# Designing a minibinder for an actinomycete peptidoglycan binding domain protein

A tryptophan on one of the target's helices is the most distinctive residue of this site, which stretches from that helical patch to a set of loops rich in aromatic and acidic side chains. The target is a peptidoglycan binding domain protein from Actinomycetes, and the binder is a 65-residue helical minibinder.

Target sequence: MTDIDDLRWADNFPGREPCLGEIFCLTFIRGVDEREALRRMGGLPGSFATRTPSEMEAQKNFDNGYPEVASALPLGDWTVVFEPGGFHGTGLTPVLSRGTEAVSVLRHDYASPGFAYSVDGELVTGFDPTFPAYRTGADPDRLLTRMREVGFAMGEDDDNFDRDTARGLVLVERLTGVLPTLDALTGPLVSAHFEPWFTDKPKQPAGRPGVDGPVDAIAETRRLTGLLGLTGTPGLAEALAAAERGEKVTVSPESPLGRHVRDWLAESRRAGRSLNDHSGQVTEEKRRRAFDHGWLARALGAALQQVR

Starting binder: MIEELKEKIENMKKGESLLDILEDFAEELEGNPELSYEEQIEAYRQYGEVAEEAQEEYREWRYGR

Here is the predicted structure of the unmutated complex.
Amino acid sequence: MTDIDDLRWADNFPGREPCLGEIFCLTFIRGVDEREALRRMGGLPGSFATRTPSEMEAQKNFDNGYPEVASALPLGDWTVVFEPGGFHGTGLTPVLSRGTEAVSVLRHDYASPGFAYSVDGELVTGFDPTFPAYRTGADPDRLLTRMREVGFAMGEDDDNFDRDTARGLVLVERLTGVLPTLDALTGPLVSAHFEPWFTDKPKQPAGRPGVDGPVDAIAETRRLTGLLGLTGTPGLAEALAAAERGEKVTVSPESPLGRHVRDWLAESRRAGRSLNDHSGQVTEEKRRRAFDHGWLARALGAALQQVR
Amino acid sequence: MIEELKEKIENMKKGESLLDILEDFAEELEGNPELSYEEQIEAYRQYGEVAEEAQEEYREWRYGR
């Protein structure tokens, strides 16, 4: 079992080596290889390449539509998904855990860190490792004995600010039997851009001020495509008709519809990321349409996410 | 709308996630059909300022600069 003192890289600040970074997420998925792990994240075909973390960060630019990027490291019976500067894995553990199990540790120096453990599509337990007494999930106490064994202080008045990321990783080792090394994480790894929309679609369209209750996602999608002149988008009518019949609808990122959704999401991210940059990278008119496309993608995702 | 975010941040309970609060609000704000274009732009700009301040305050609180 790894000594917590050997994991200083998990909590060190930049400039105090060894250090992995101020923000990262490590997500362990049992029984899948690198490509399947990244596919479950919403990995985009054509974006796969071997990259170091700095090469991954370089991918997150305006021309690429500010994509999320993750790498994968095989480790025993597990694959570790690494997001340098990213934070999506903890929220994705239910989807990642389908048919298996997944556990994730998030460090975020500017917002709450996280720990999540999911089995077969269901969050078992999740908590901020600095306040482990406050747990969510279907079985919040599942890991309680192990949490105490690795040194979490479990009182409601306790905090765990010292080495919380390293402690979370020691807990992961108790569950999985594996931990990555800093050298393995910082070397070249199989990586991809990813878009969770494809594997963990939005649950609902955007809410509307003054409207109580759920918005009909299929109707909202039709309204937005009509508004935007997009009713002829390849594959769209077929997908909506199938959703209306209660049929399961999957959209591949490389399908004609999937390629349009990727463009809508990328445009929306460019528009959002350019709001605080007044250099004119996106005109106001183009920004408005781009936000509408993001809104459409959210409504479409909700429309296609039907429980059968 | 932005005032609701500020209130939620100010009343954040122990164990709640600042990251989740910010991400949930950003998702609700993005593509809101009830806002005019000008209202959406202003709300998103205000969101950026509120989120940045909250994140800096979180870092100060946690690490004690």

The structures and binding effects here, however plausible, are computed rather than measured. Each design makes several substitutions in the reference, meaning the best binder so far.

## Binder loops and the target's helical patch

Given K14P, E34S and Y44L, the starting binder is predicted to bind the target better. In a binder loop, P14 keeps the lysine's packing against target F131 and Y134 but gives up a hydrogen bond to the E156 backbone. S34, in another loop, only grazes target R208, where the glutamate lay against R208 and P209.

On helix 3, the tyrosine at 44 packed against target L275, while the leucine reaches F291 as well. A better hydrophobic fit may explain the gain, though no substitution is tested alone. Binder E30 also picks up a backbone hydrogen bond to target W295. This design becomes the reference.

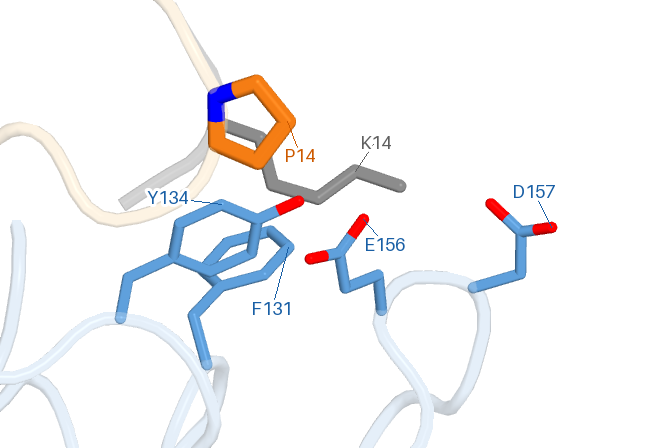
K14P near target F131, Y134 and E156, with the old side chain gray, the new one orange and target residues blue. These views use one predicted model apiece and draw its polar contacts as dashes; the text follows the consensus of the predictions, so the two can differ.

With E23M, G48R and Y63F, predicted binding is about the same. M23 on helix 2 rests on target F87, as the glutamate did. On helix 3, R48 adds packing on target L275 and a hydrogen bond to the G272 backbone, where glycine made no lasting contact. F63 stays against target F13 and D109, but without a hydroxyl it cannot hydrogen bond to D109. The bond from binder E30 to W295 also goes. Gains and losses may cancel, and the reference stays.

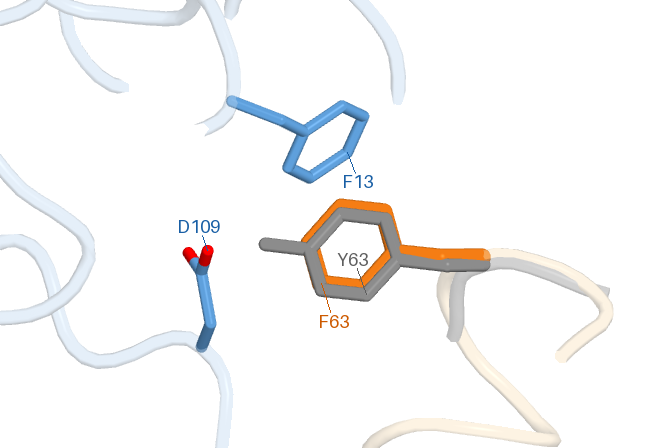
Y63F beside target F13 and D109.

## Helix 2 and the loop before it

Set E16D, S17G and E30S against the reference, and the predicted advantage goes to the reference by a wide margin. In the binder loop, D16 gains a backbone hydrogen bond to target S112, while G17 brushes S112 much as the serine did. On helix 2, S30 loses the backbone bond to target W295, and binder L19 no longer packs on target A111. The W295 bond also disappeared in the preceding design without a net penalty, so it is a weak explanation. Glycine may loosen the loop that positions L19.

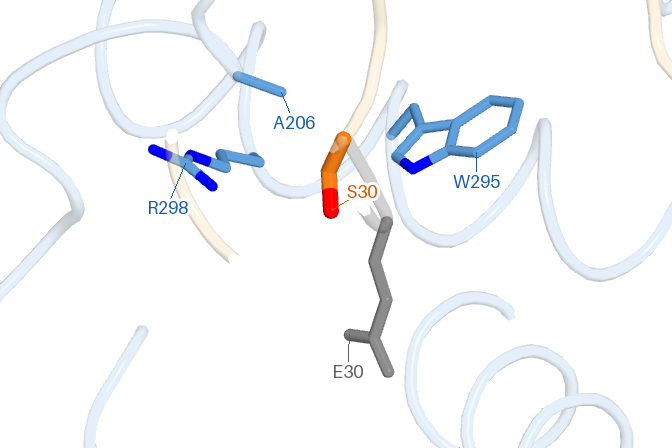
E30S near target A206, W295 and R298.

If the binder gets L19M, E27Y and Y58W, it will likely bind much worse. L19 on helix 2 sits against target F87, H108 and A111, whereas methionine keeps F87 and trades the other two for L106. Y27 retains a backbone hydrogen bond to target R298 and adds packing there. On helix 3, W58 covers target D109 through S112 and extends to P113, but loses the tyrosine's hydrogen bond to the A111 backbone. The original shapes at 19 and 58 may simply fit this loop better.

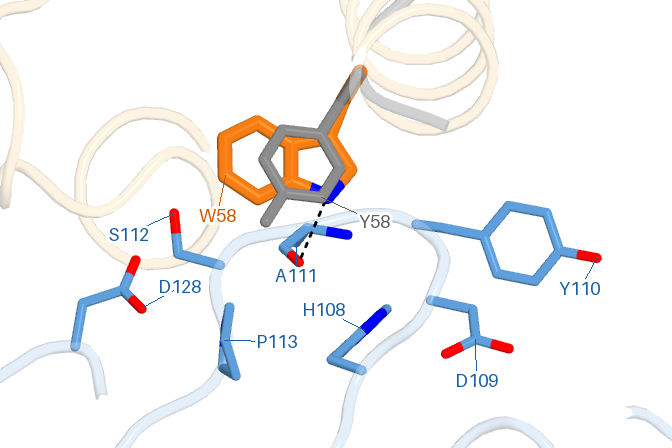
Y58W along target residues H108 to P113.

As for L19H, I41M and R45Q, predicted binding suffers badly. The more polar H19 packs only on target F87. On helix 3, M41 keeps target F291 but lets go of L275, and Q45 loses the arginine's faint touch on L275. Both replacements at 19 have now lost H108 and A111, suggesting that branched leucine suits that spot, although the thinner packing at 41 could also contribute.

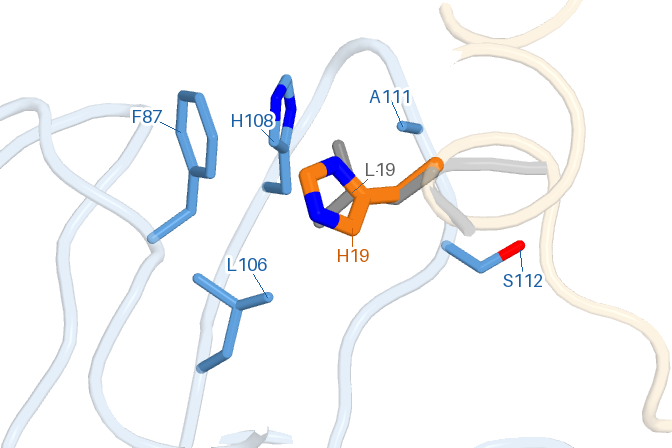
L19H near target F87, L106, H108 and A111.

## Helix 3 and the target's charged residues

Comparing E16G, E38D and R62E with the reference, the prediction strongly favors the reference. G16 gains a backbone hydrogen bond to target S112, and D38 preserves the salt bridge to target R288. The bigger change is near the end of helix 3, where R62 packs on target F161, hydrogen bonds to its backbone and forms a salt bridge with D164. Glutamate loses all of this and puts negative charge near target D109 and D164, so repulsion is a likely contributor. Farther away, binder Y37 loses packing on target E284 and R287.

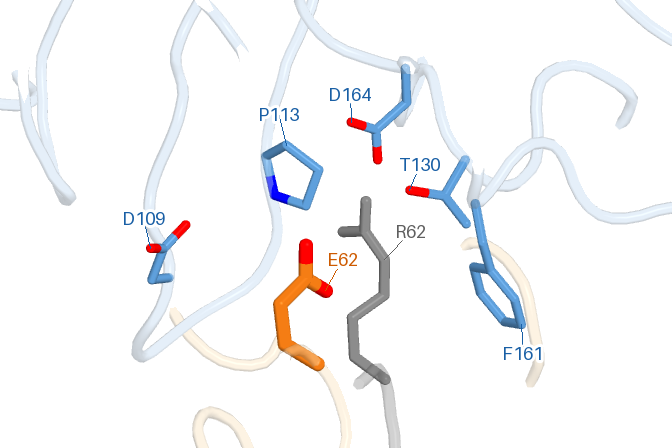
R62E near target D109, F161 and D164.

A binder carrying L44Y, R59H and R62G is expected to bind far worse. Returning to tyrosine at 44 gives up target F291. R59 forms salt bridges with target E22 and D109, and both packs on and hydrogen bonds to Y110. The shorter, mostly neutral histidine stays near all of them but makes no salt bridge. G62 hardly reaches target F13 and F161, and binder Y63 loses its hold on D109. Binder R65 finds a salt bridge with target D159, which apparently cannot make up for removing both arginines from this acidic patch.

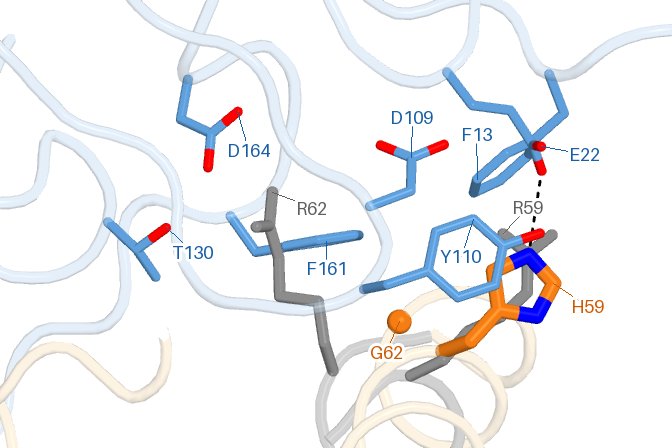
R59H and R62G near target E22, D109, Y110, F161 and D164.

When it comes to G15Y, Y37D and R45N, predicted binding declines. Y15 packs on target F131 and Y134, which the loop glycine only skimmed, but its neighbor P14 loses Y134. Y37 on helix 3 spreads across target E284, R287, R288 and F291, while aspartate keeps only R288, now with a salt bridge. N45 still just brushes target L275, and binder I41 loses its packing there. One new charge pair seems a poor trade for a broad aromatic surface.

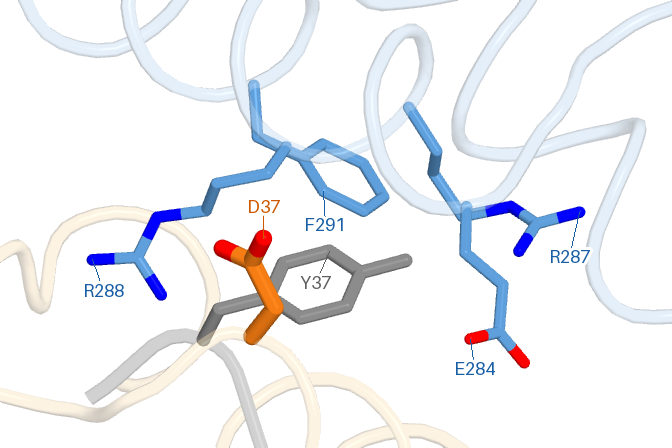
Y37D beside target E284, R287, R288 and F291.

## Contacts with the target's aromatic residues

Between the reference and G15L, S17A and R59F, the reference has a large predicted advantage. The variant cannot be placed reliably on the target, so only the old contacts offer clues. Binder loop residues G15 and S17 touch the target lightly, whereas phenylalanine at 59 cannot reproduce the salt bridges to target E22 and D109. Losing that charge is a plausible cause, as is stiffening the loop by removing its glycine.

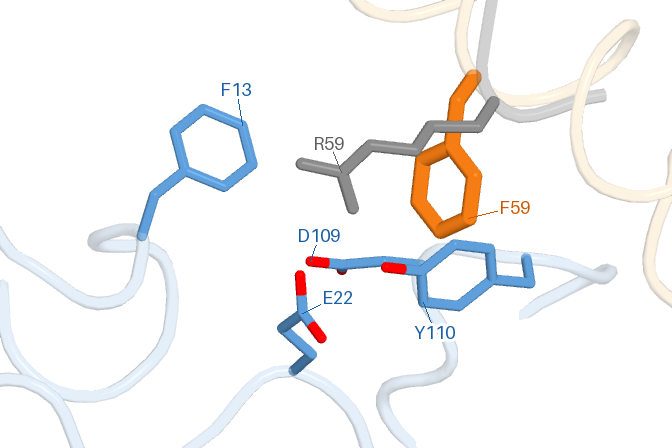
R59F, overlaid on the earlier design's pose, near target F13, E22, D109 and Y110.

Give the binder P14Y, Q55L and R62T, and it will likely bind much worse. Again, no dependable binding geometry emerges. In the reference, P14 lies against target F131 and Y134, and Q55 on helix 3 against target Y110. Threonine is too short and uncharged to take over R62's salt bridge with target D164. That fits the earlier results at 62, but the other substitutions may share the blame.

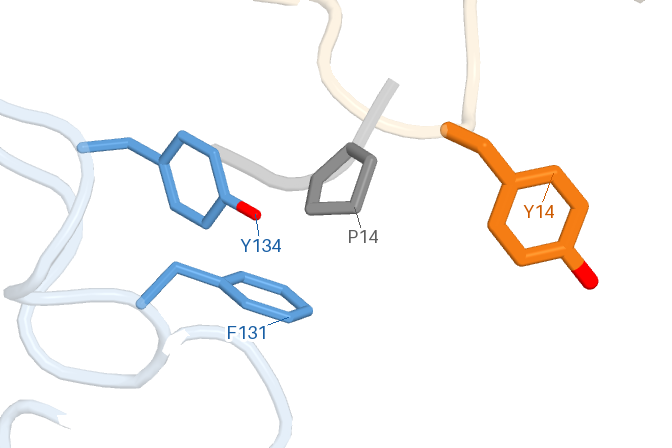
P14Y, overlaid on the earlier design's pose, beside target F131 and Y134.

For E23M, Q40F and Y63F, predicted binding improves. M23 again rests on target F87, and F63 keeps target F13 and D109 without the hydrogen bond. On helix 3, glutamine at 40 packed against target F291 and W295, while phenylalanine contacts only F291, ring against ring. Nearby, binder Y37 loses packing on target R287 but gains hydrogen bonds to E284 and the R288 backbone, and binder R45 bonds to the target L275 backbone. The bond from E30 to W295 is lost.

E23M and Y63F earlier gave a tie alongside G48R. Either Q40F helps, perhaps by settling helix 3, or G48R masked a benefit from the shared pair. All three substitutions carry forward in the new reference.

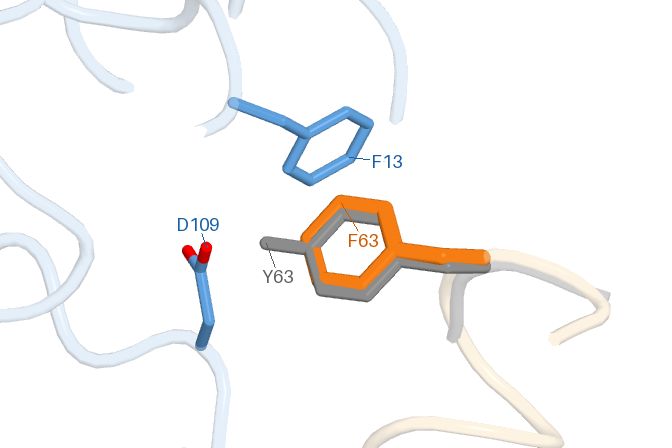
Y63F next to target F13 and D109.

Q55I, R59N and R62E versus this reference comes out heavily for the reference in the prediction. The model finds no trustworthy pose. Isoleucine replaces the glutamine on target Y110, N59 cannot form a salt bridge with target E22, and E62 reverses the charge that paired with target D164. The likeliest reading is again that this end of helix 3 needs positive charge.

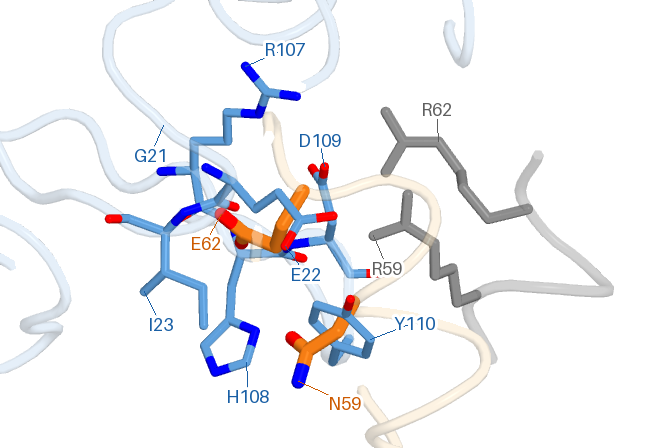
R59N and R62E, overlaid on the earlier design's pose, near target E22, D109 and Y110.

## Binder loops and the end of helix 2

With P14I, M23F and N32W installed, the binder is expected to bind far worse. Its position on the target is uncertain. The substitutions remove the proline against target F131 and Y134, put a rigid ring where methionine meets target F87, and enlarge a loop asparagine that only grazes target G207 and W295. The old contacts do not single out a cause.

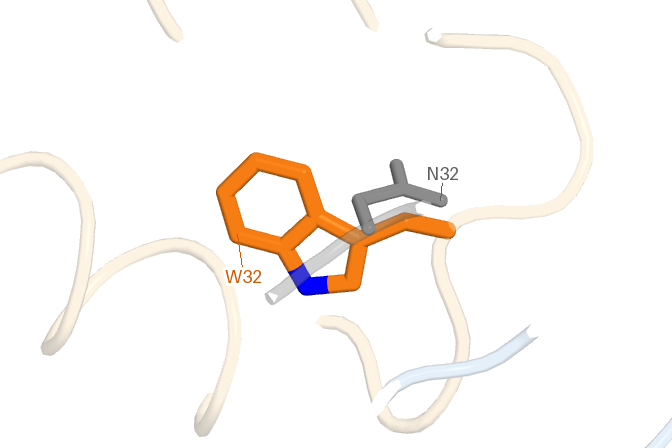
N32W, overlaid on the earlier design's pose, with no target residue close enough to draw.

In the case of P14M, G31W and P33Y, predicted binding drops sharply. This variant also lacks a convincing pose. P14 is again removed from target F131 and Y134. G31, at the end of helix 2, lies close to target A206, G207 and R298, and P33 packs on target G207 and R208. Swapping a glycine and two prolines for large side chains could disturb the binder's turns or crowd the target.

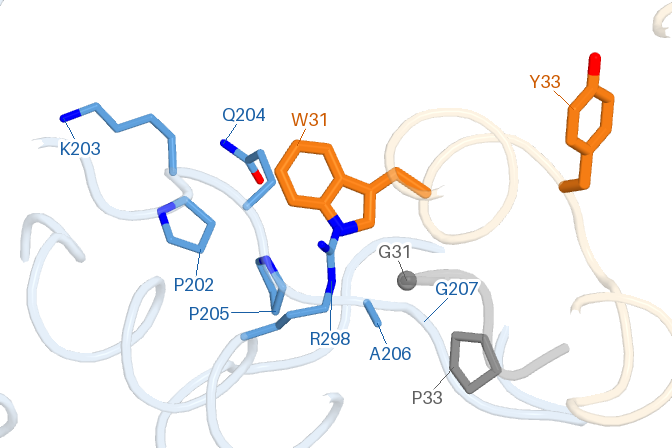
G31W and P33Y, overlaid on the earlier design's pose, near target P205, A206, G207 and R298.

## What the target wants

The best design carries K14P, E23M, E34S, Q40F, Y44L and Y63F. It has a confidently modelled interface and is predicted to bind far better than the starting binder.

Final binder: MIEELKEKIENMKPGESLLDILMDFAEELEGNPSLSYEEFIEALRQYGEVAEEAQEEYREWRFGR

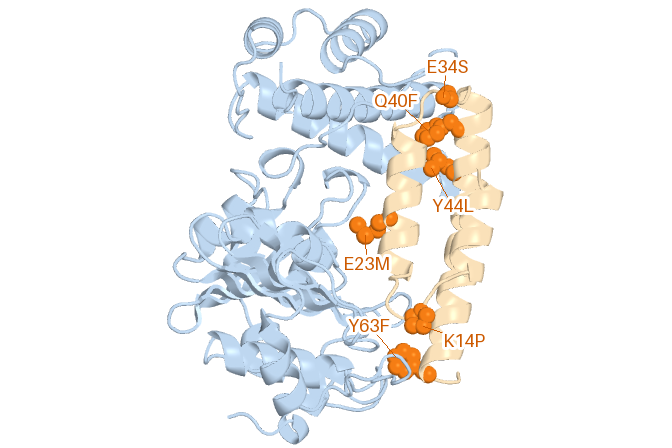
The final complex, with the target pale blue, the binder pale orange and side chains that differ from the start as orange spheres.

Because substitutions came in groups, preferences at single positions are inferences. At the target's acidic loops, the predictions favor arginines at binder positions 59 and 62, paired with E22 and D164. Binder Y58, W61 and F63 supply aromatic packing around them. At the target's helical patch, they favor hydrophobic F40, I41 and L44 on the surface formed by L275 and F291, with binder Y37 hydrogen bonding to E284 and the R288 backbone.

Elsewhere, they favor leucine at 19 against target F87, H108 and A111, and a compact proline at 14 against target F131 and Y134. They argue against removing or reversing the charges at 59 and 62, shrinking Y37, reshaping L19, or adding bulk to the binder's loops and turns.